# Designing a minibinder against an Actinomycetes transposase

The target is a transposase from Actinomycetes, possibly just one domain of it.

Target sequence: MGQWRGPDGILVEAIILDDRPLLRVTHNIGGRTYLRGYCHNVTELHRHGVDLAELVEDRPLDHPETPGRP

Starting binder: EEEEEEEEEEEEDRELEALIGSMILNFVASVRKYIKRAKSEEKARRIARVATRLLLAIIRAVLRRAGKKDSYVRKYEELITRLIEEIIRERRR

Modelled complex:
């Protein structure tokens, strides 16, 4: 599964929920993660404050302790 | 013969293809305006790159849930790249 990080602790994840493909947007502040919402497209991403031009892909090889919390 | 089983698998594949096709069209349509309104071609290309990788990650998850091989992603990658490149060309007009 892919993860993208944006400014101000934004994290976007590609997921499947009940056979529905979605983008999950979360917000990490001070080491705590908050759910912003689920998105189906770019318009909804922008509504949640996500700018695609600002996203940087996050790869597990750079951060092998993925199972931990922030 | 496997007439019932084969027909069922073909229908499931058709449904999967329709789902992925719809996802691609909807996602590309939503990104089109952001690519076209970007202040520079550099920003438009950055948006395009991220959008392509986001969509491919979604498609890969859908395909893996459906039990499809990783190689199945390649045809969608080619299609998505062509669709988004066409949007970049529209921007230049």
């Amino acid at each position: 599964m892919g993860q993208w990080r944006g400014p101000d602790g934004i994290l976007v994840e590609a997921i499947i929920l009940d056979d529905r493909p979605l983008l999950r947007v979360t917000h990490n502040i001070g080491g705590r993660t908050y759910l912003r919402g689920y998105c189906h497209n770019v318009t909804e991403l922008h509504r949640h404050g996500v700018d695609l031009a600002e996203l940087v892909e996050d790869r597990p090889l750079d951060h092998p302790e993925t199972p931990g919390r922030p | 013969e496997e007439e019932e089983e084969e027909e069922e698998e073909e229908e499931e594949d058709r449904e999967l293809e329709a789902l992925i096709g719809s996802m691609i069209l909807n996602f590309v349509a939503s990104v089109r305006k952001y690519i076209k309104r970007a202040k520079s071609e550099e920003k438009a290309r950055r948006i395009a790159r991220v959008a392509t990788r986001l969509l491919l990650a979604i498609i890969r998850a859908v395909l893996r849930r459906a039990g499809k091989k990783d190689s199945y992603v390649r045809k969608y990658e080619e299609l998505i790249t062509r669709l988004i490149e066409e949007i970049i060309r529209e921007r230049r007009r």

All structures and binding effects described here are computed predictions, not experimental measurements.

## Step 1: K33E

K33, in the binder's first helix, only grazes target T43. What is your verdict on K33E: a help, a hindrance, or neither?

Result: Neither, by prediction, so the starting design remains the running best. E33 makes no lasting target contact, although binder K43 gains a salt bridge to target D51. Position 33 probably lies too far out for its charge to matter.

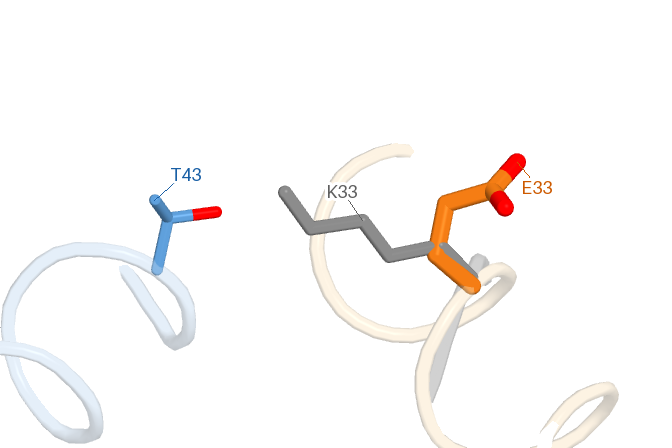
K33E beside target T43, with the old side chain in gray, the new one in orange and target residues in blue. These views use one predicted model apiece and draw its polar contacts as dashes; a bond that most other predictions lack is treated as absent in the text.

## Step 2: Y34N

Y34, also in the first helix, rests against V42 and H46 on a target helix. If the running best acquires Y34N, which way does binding move?

Result: Sharply downward, the model predicts, and the replacement is dropped. The complex cannot be placed with confidence, so there are no new contacts to interpret. A short polar amide is plausibly a poor cover for target V42.

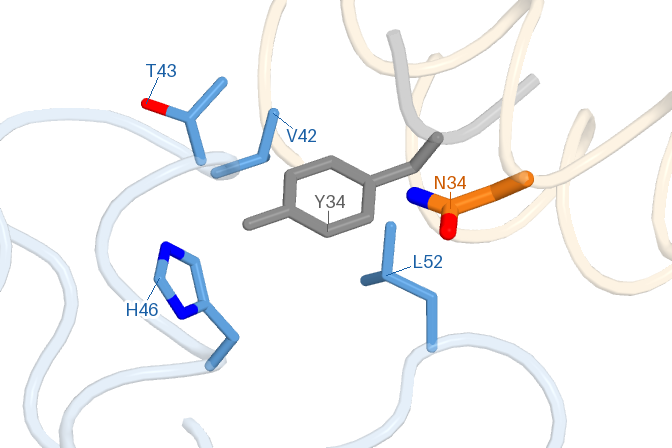
Y34N with target V42, T43, H46 and L52.

## Step 3: K43R

K43, in the binder's second helix, lies against target A53. Is K43R worth making?

Result: Probably, yes. A gain in binding is predicted, and K43R enters the running best. R43 keeps the A53 contact and forms salt bridges with target D51 and E54. Arginine's broad guanidinium group likely spans these acidic residues better than lysine's single amino group.

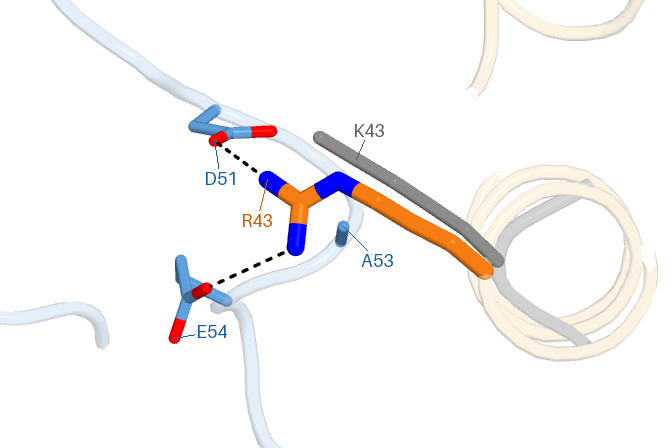
K43R with target D51, A53 and E54.

## Step 4: L54A

Binder L54, in the second helix, meets W4 on a target strand. Does L54A make the binder less effective?

Result: Yes, far less effective by prediction, so leucine stays. A54 still touches W4, but binder F27 loses target L23 and N41, and binder S30 loses its hydrogen bond to the target V42 backbone. Shrinking leucine probably leaves a hollow among nonpolar side chains and unsettles the first helix.

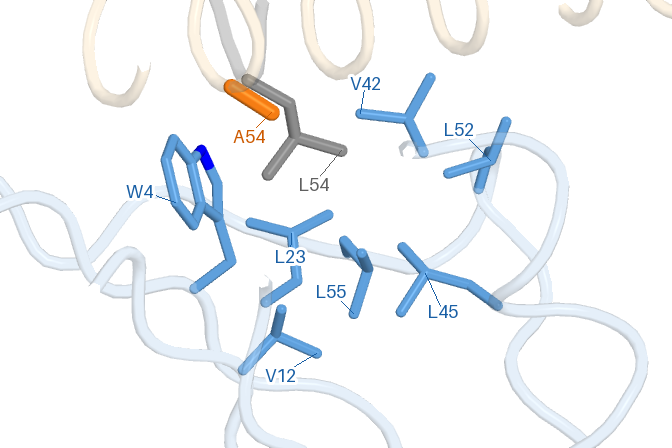
L54A with target W4, V12, L23, V42, L45, L52 and L55.

## Step 5: S30M

S30, in the first helix, sits against target N41 and V42 and hydrogen-bonds to the V42 backbone. Would you expect S30M to destabilise the complex?

Result: Yes, severe destabilisation is predicted, and S30 is retained. M30 touches target T43 instead, and the hydrogen bond is gone. Binder M23 loses target P21, while binder F27 loses target L23 and N41. The longer side chain may push the helix away from a close approach.

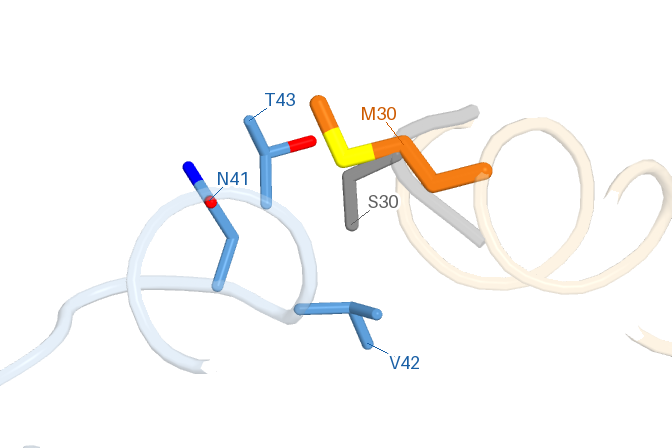
S30M with target N41, V42 and T43.

## Step 6: A57R

Binder A57, in the second helix, lies against target W4. In the model, does A57R tighten or loosen the complex?

Result: It loosens the modelled complex and is set aside. R57 reaches target M1 and G2 as well as W4, while binder R43 loses target A53. Arginine finds no salt bridge here, so its bulk and charge may cost more than the added contact returns.

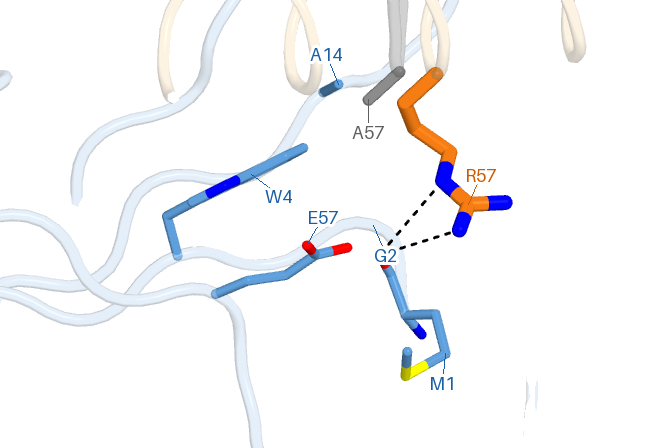
A57R with target M1, G2, W4, A14 and E57.

## Step 7: Y34V

In the running best, binder Y34 touches target V42, T43 and H46. Would you call Y34V a help, a hindrance, or neither?

Result: Neither, really. Predicted binding is about level, and Y34 stays. V34 still meets V42 and H46. Binder S30 gains hydrogen bonds to target N41 and T43, though it packs less against V42. Since valine works where asparagine does not, nonpolar surface seems to matter more than an aromatic ring.

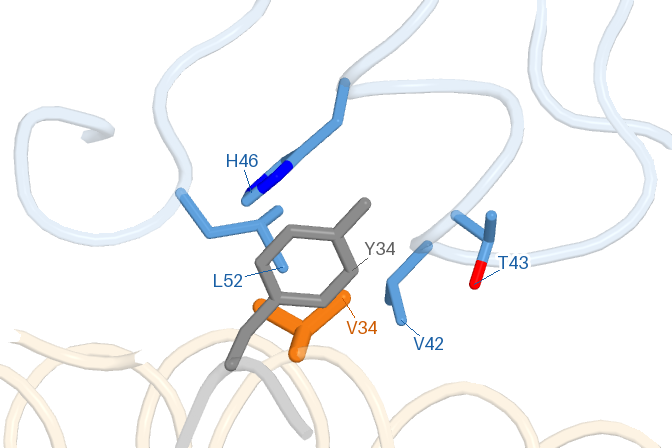
Y34V with target V42, T43, H46 and L52.

## Step 8: R43W

Binder R43 pairs with target D51 and E54 and touches A53. Suppose the running best takes on R43W: where does binding go?

Result: Steeply down, according to the prediction, so arginine stays. W43 keeps A53 but cannot form salt bridges. Farther off, binder F27 loses target L23, and binder S30 packs less against target V42. With lysine, arginine and tryptophan compared, this acidic patch appears to favor positive charge over hydrophobic bulk.

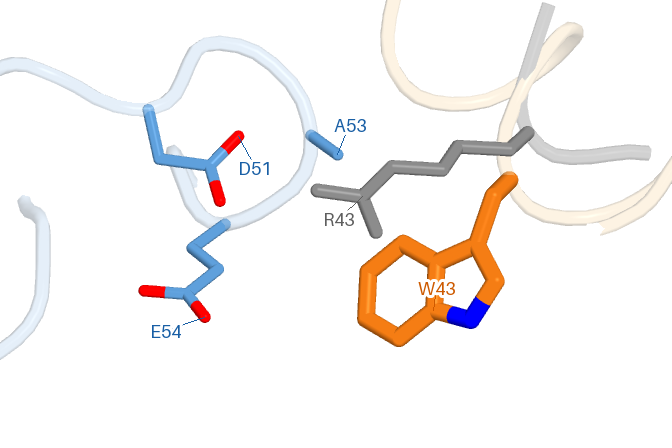
R43W with target D51, A53 and E54.

## Step 9: R46L

Binder R46, in the second helix, also touches target A53. Is R46L worth a try?

Result: Not for binding, as little change is expected, and it is not carried forward. L46 makes the same contact with A53. Arginine's hydrocarbon stem probably supplies that contact, with its charge contributing little.

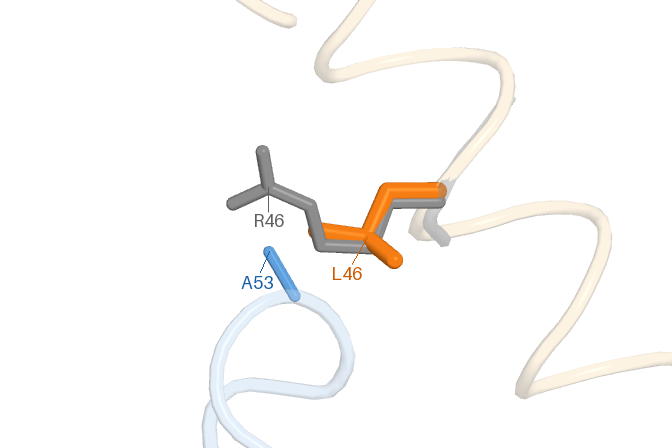
R46L with target A53.

## Step 10: S30F

Binder S30 nestles against target N41 and V42, hydrogen-bonding to the latter's backbone. Does S30F leave the binder less effective?

Result: Yes, much less effective in the model, and it is discarded. F30 contacts target V42 and T43 without the hydrogen bond. Binder L54 gains target V42, but binder V31 loses it, and binder F27 loses target L23 and N41. As with methionine, excess size and the missing hydroxyl are both plausible causes, and these variants cannot separate them.

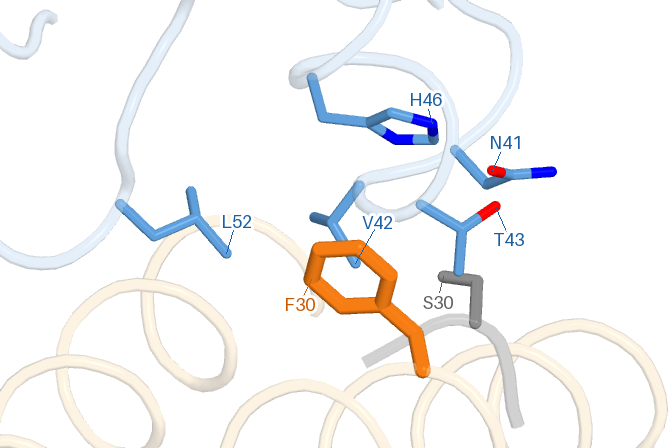
S30F with target N41, V42, T43, H46 and L52.

## Step 11: Y34Q

Binder Y34 covers target V42, T43 and H46. Do you expect Y34Q to destabilise the complex?

Result: Yes, the predicted complex is far less stable, and tyrosine remains. Q34 merely brushes target L52. Binder S30 shifts from target N41 toward T43, binder F27 loses target L23 and N41, and binder L54 gains target V42. Both amides fare badly while valine holds level, which suggests that position 34 needs a largely nonpolar side chain.

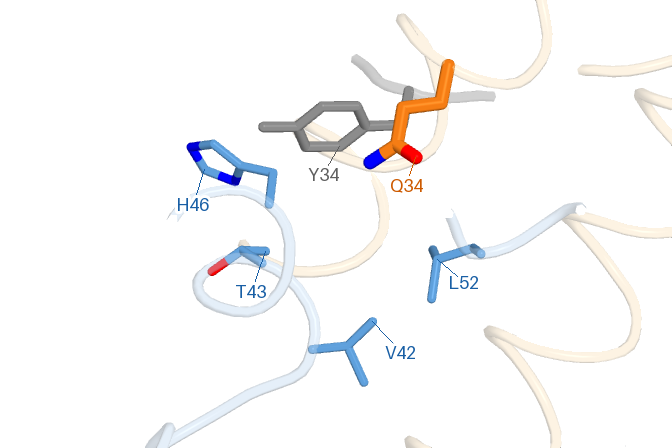
Y34Q with target V42, T43, H46 and L52.

## Step 12: A61L

A61, in the binder's second helix, touches target M1 and I16. Does A61L tighten or loosen the computed complex?

Result: It tightens the computed complex, and A61L joins K43R in the running best. L61 gives up M1 and lies along target A14, I15 and I16, while binder R46 loses target A53. Leucine likely covers a hydrophobic stretch of strand that alanine is too short to reach fully.

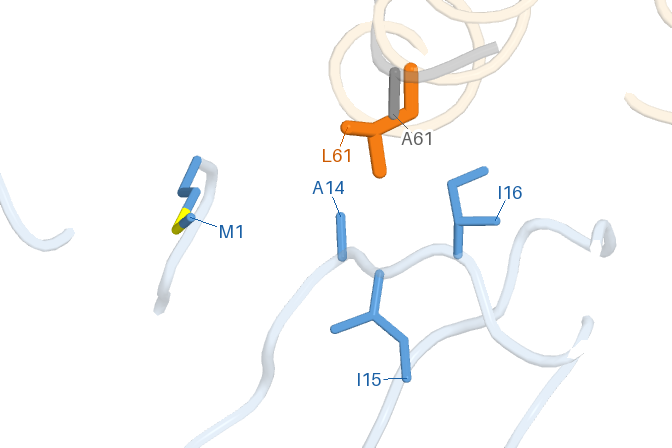
A61L with target M1, A14, I15 and I16.

## Step 13: N26H

N26, in the binder's first helix, makes only glancing contact with H40 and N41 in a target loop. How do you judge N26H: help, hindrance, or neither?

Result: Neither, as modelled, so N26 stays. H26 has no persistent partner on the target. Binder R46 regains target A53, and binder R65 packs less against target D19. There seems to be little at position 26 for this replacement to lose.

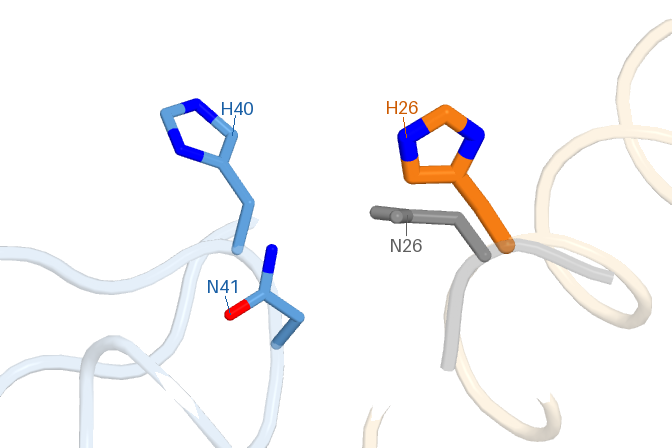
N26H with target H40 and N41.

## Step 14: I58L

Binder I58, in the second helix, presses against P21 and L23 on a target strand. If I58L goes into the running best, in which direction does binding shift?

Result: Upward, by prediction, and I58L is kept alongside K43R and A61L. L58 retains P21 and L23 and adds target A14 and L22. Binder N26 now hydrogen-bonds to target N41, and binder F27 reaches target H40. Leucine is the same size as isoleucine but branches farther from the backbone, which may fit this surface better. It also tends to favor helices.

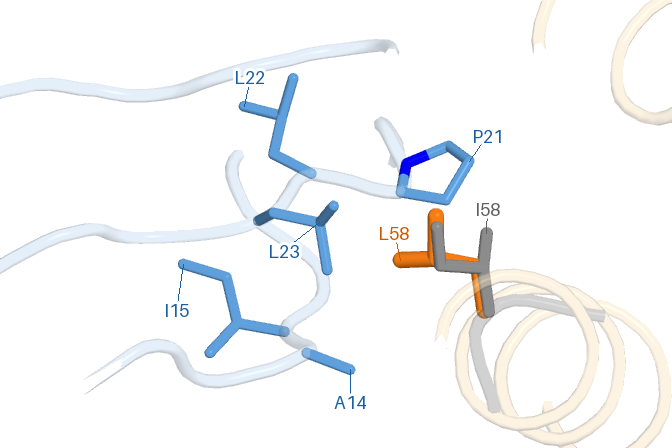
I58L with target A14, I15, P21, L22 and L23.

## Step 15: R53H

Binder R53, in the second helix, leans on target W4 and forms a salt bridge with target E57, close to the like-charged target R59. Is R53H worthwhile?

Result: Not for binding, which is predicted to stay about the same, so R53 is retained. H53 only skims W4 and E57. Relief from repulsion by R59 may offset the lost packing and salt bridge.

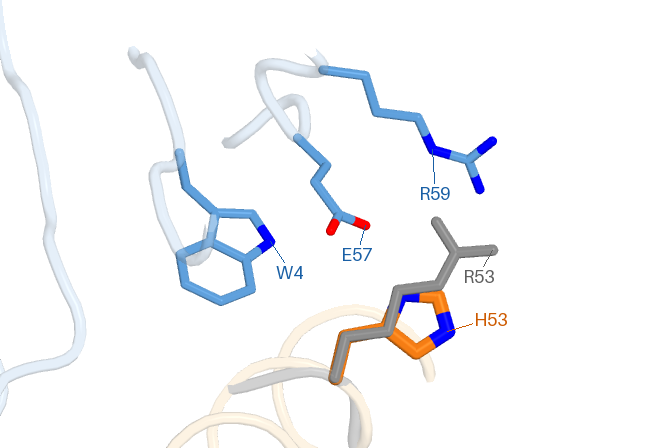
R53H with target W4, E57 and R59.

## Step 16: A51Y

Binder A51, in the second helix, is just within reach of target L52. Does A51Y make the binder less effective?

Result: Yes, a large loss is predicted, and alanine stays. Y51 contacts target V42, but binder F27 loses that residue. The hydrogen bonds from binder N26 to target N41 and from binder S30 to the V42 backbone also disappear. The ring probably wedges into space the first helix needs, so a residue with little contact can still have little room.

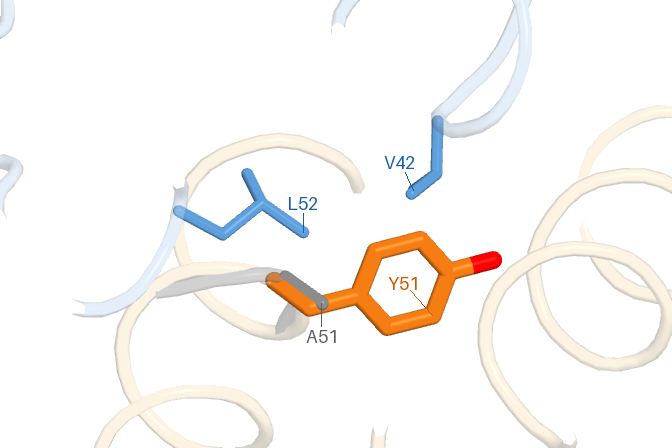
A51Y with target V42 and L52.

## The best design and what this target wants

The best design carries K43R/I58L/A61L. It is predicted to bind far better than the start, with a confidently modelled interface.

Final binder: EEEEEEEEEEEEDRELEALIGSMILNFVASVRKYIKRAKSEERARRIARVATRLLLALIRLVLRRAGKKDSYVRKYEELITRLIEEIIRERRR

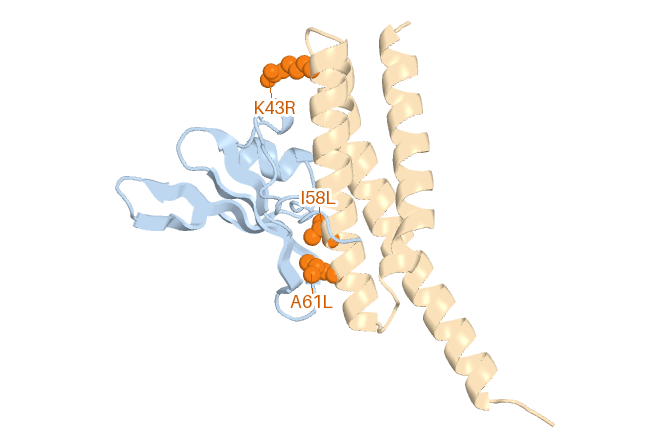
The final complex, with the target in pale blue, the binder in pale orange and side chains that differ from the start as orange spheres.

The predictions favor a well-fitted nonpolar core. On the binder's second helix, that means leucine at 54 against target W4 and L52, at 58 against target A14 and P21 to L23, and at 61 along target A14 to I16. On the first helix, they favor serine at 30, hydrogen-bonded to the target V42 backbone, and tyrosine or valine at 34 over target V42 and H46. Binder F27 is never replaced, but it loses contacts in most of the large predicted declines, so its fit looks worth protecting.

At the edge, the predictions favor arginine at binder position 43, facing target D51 and E54. Binder R65 also pairs with target D19, though its contribution is untested. Binder positions 26, 33, 46 and 53 each tolerate the replacement tried.

The predictions argue against bulky side chains at binder positions 30, 51 and 57, polar amides at 34, shrinking L54 to alanine, and trading the charge at 43 for an aromatic ring.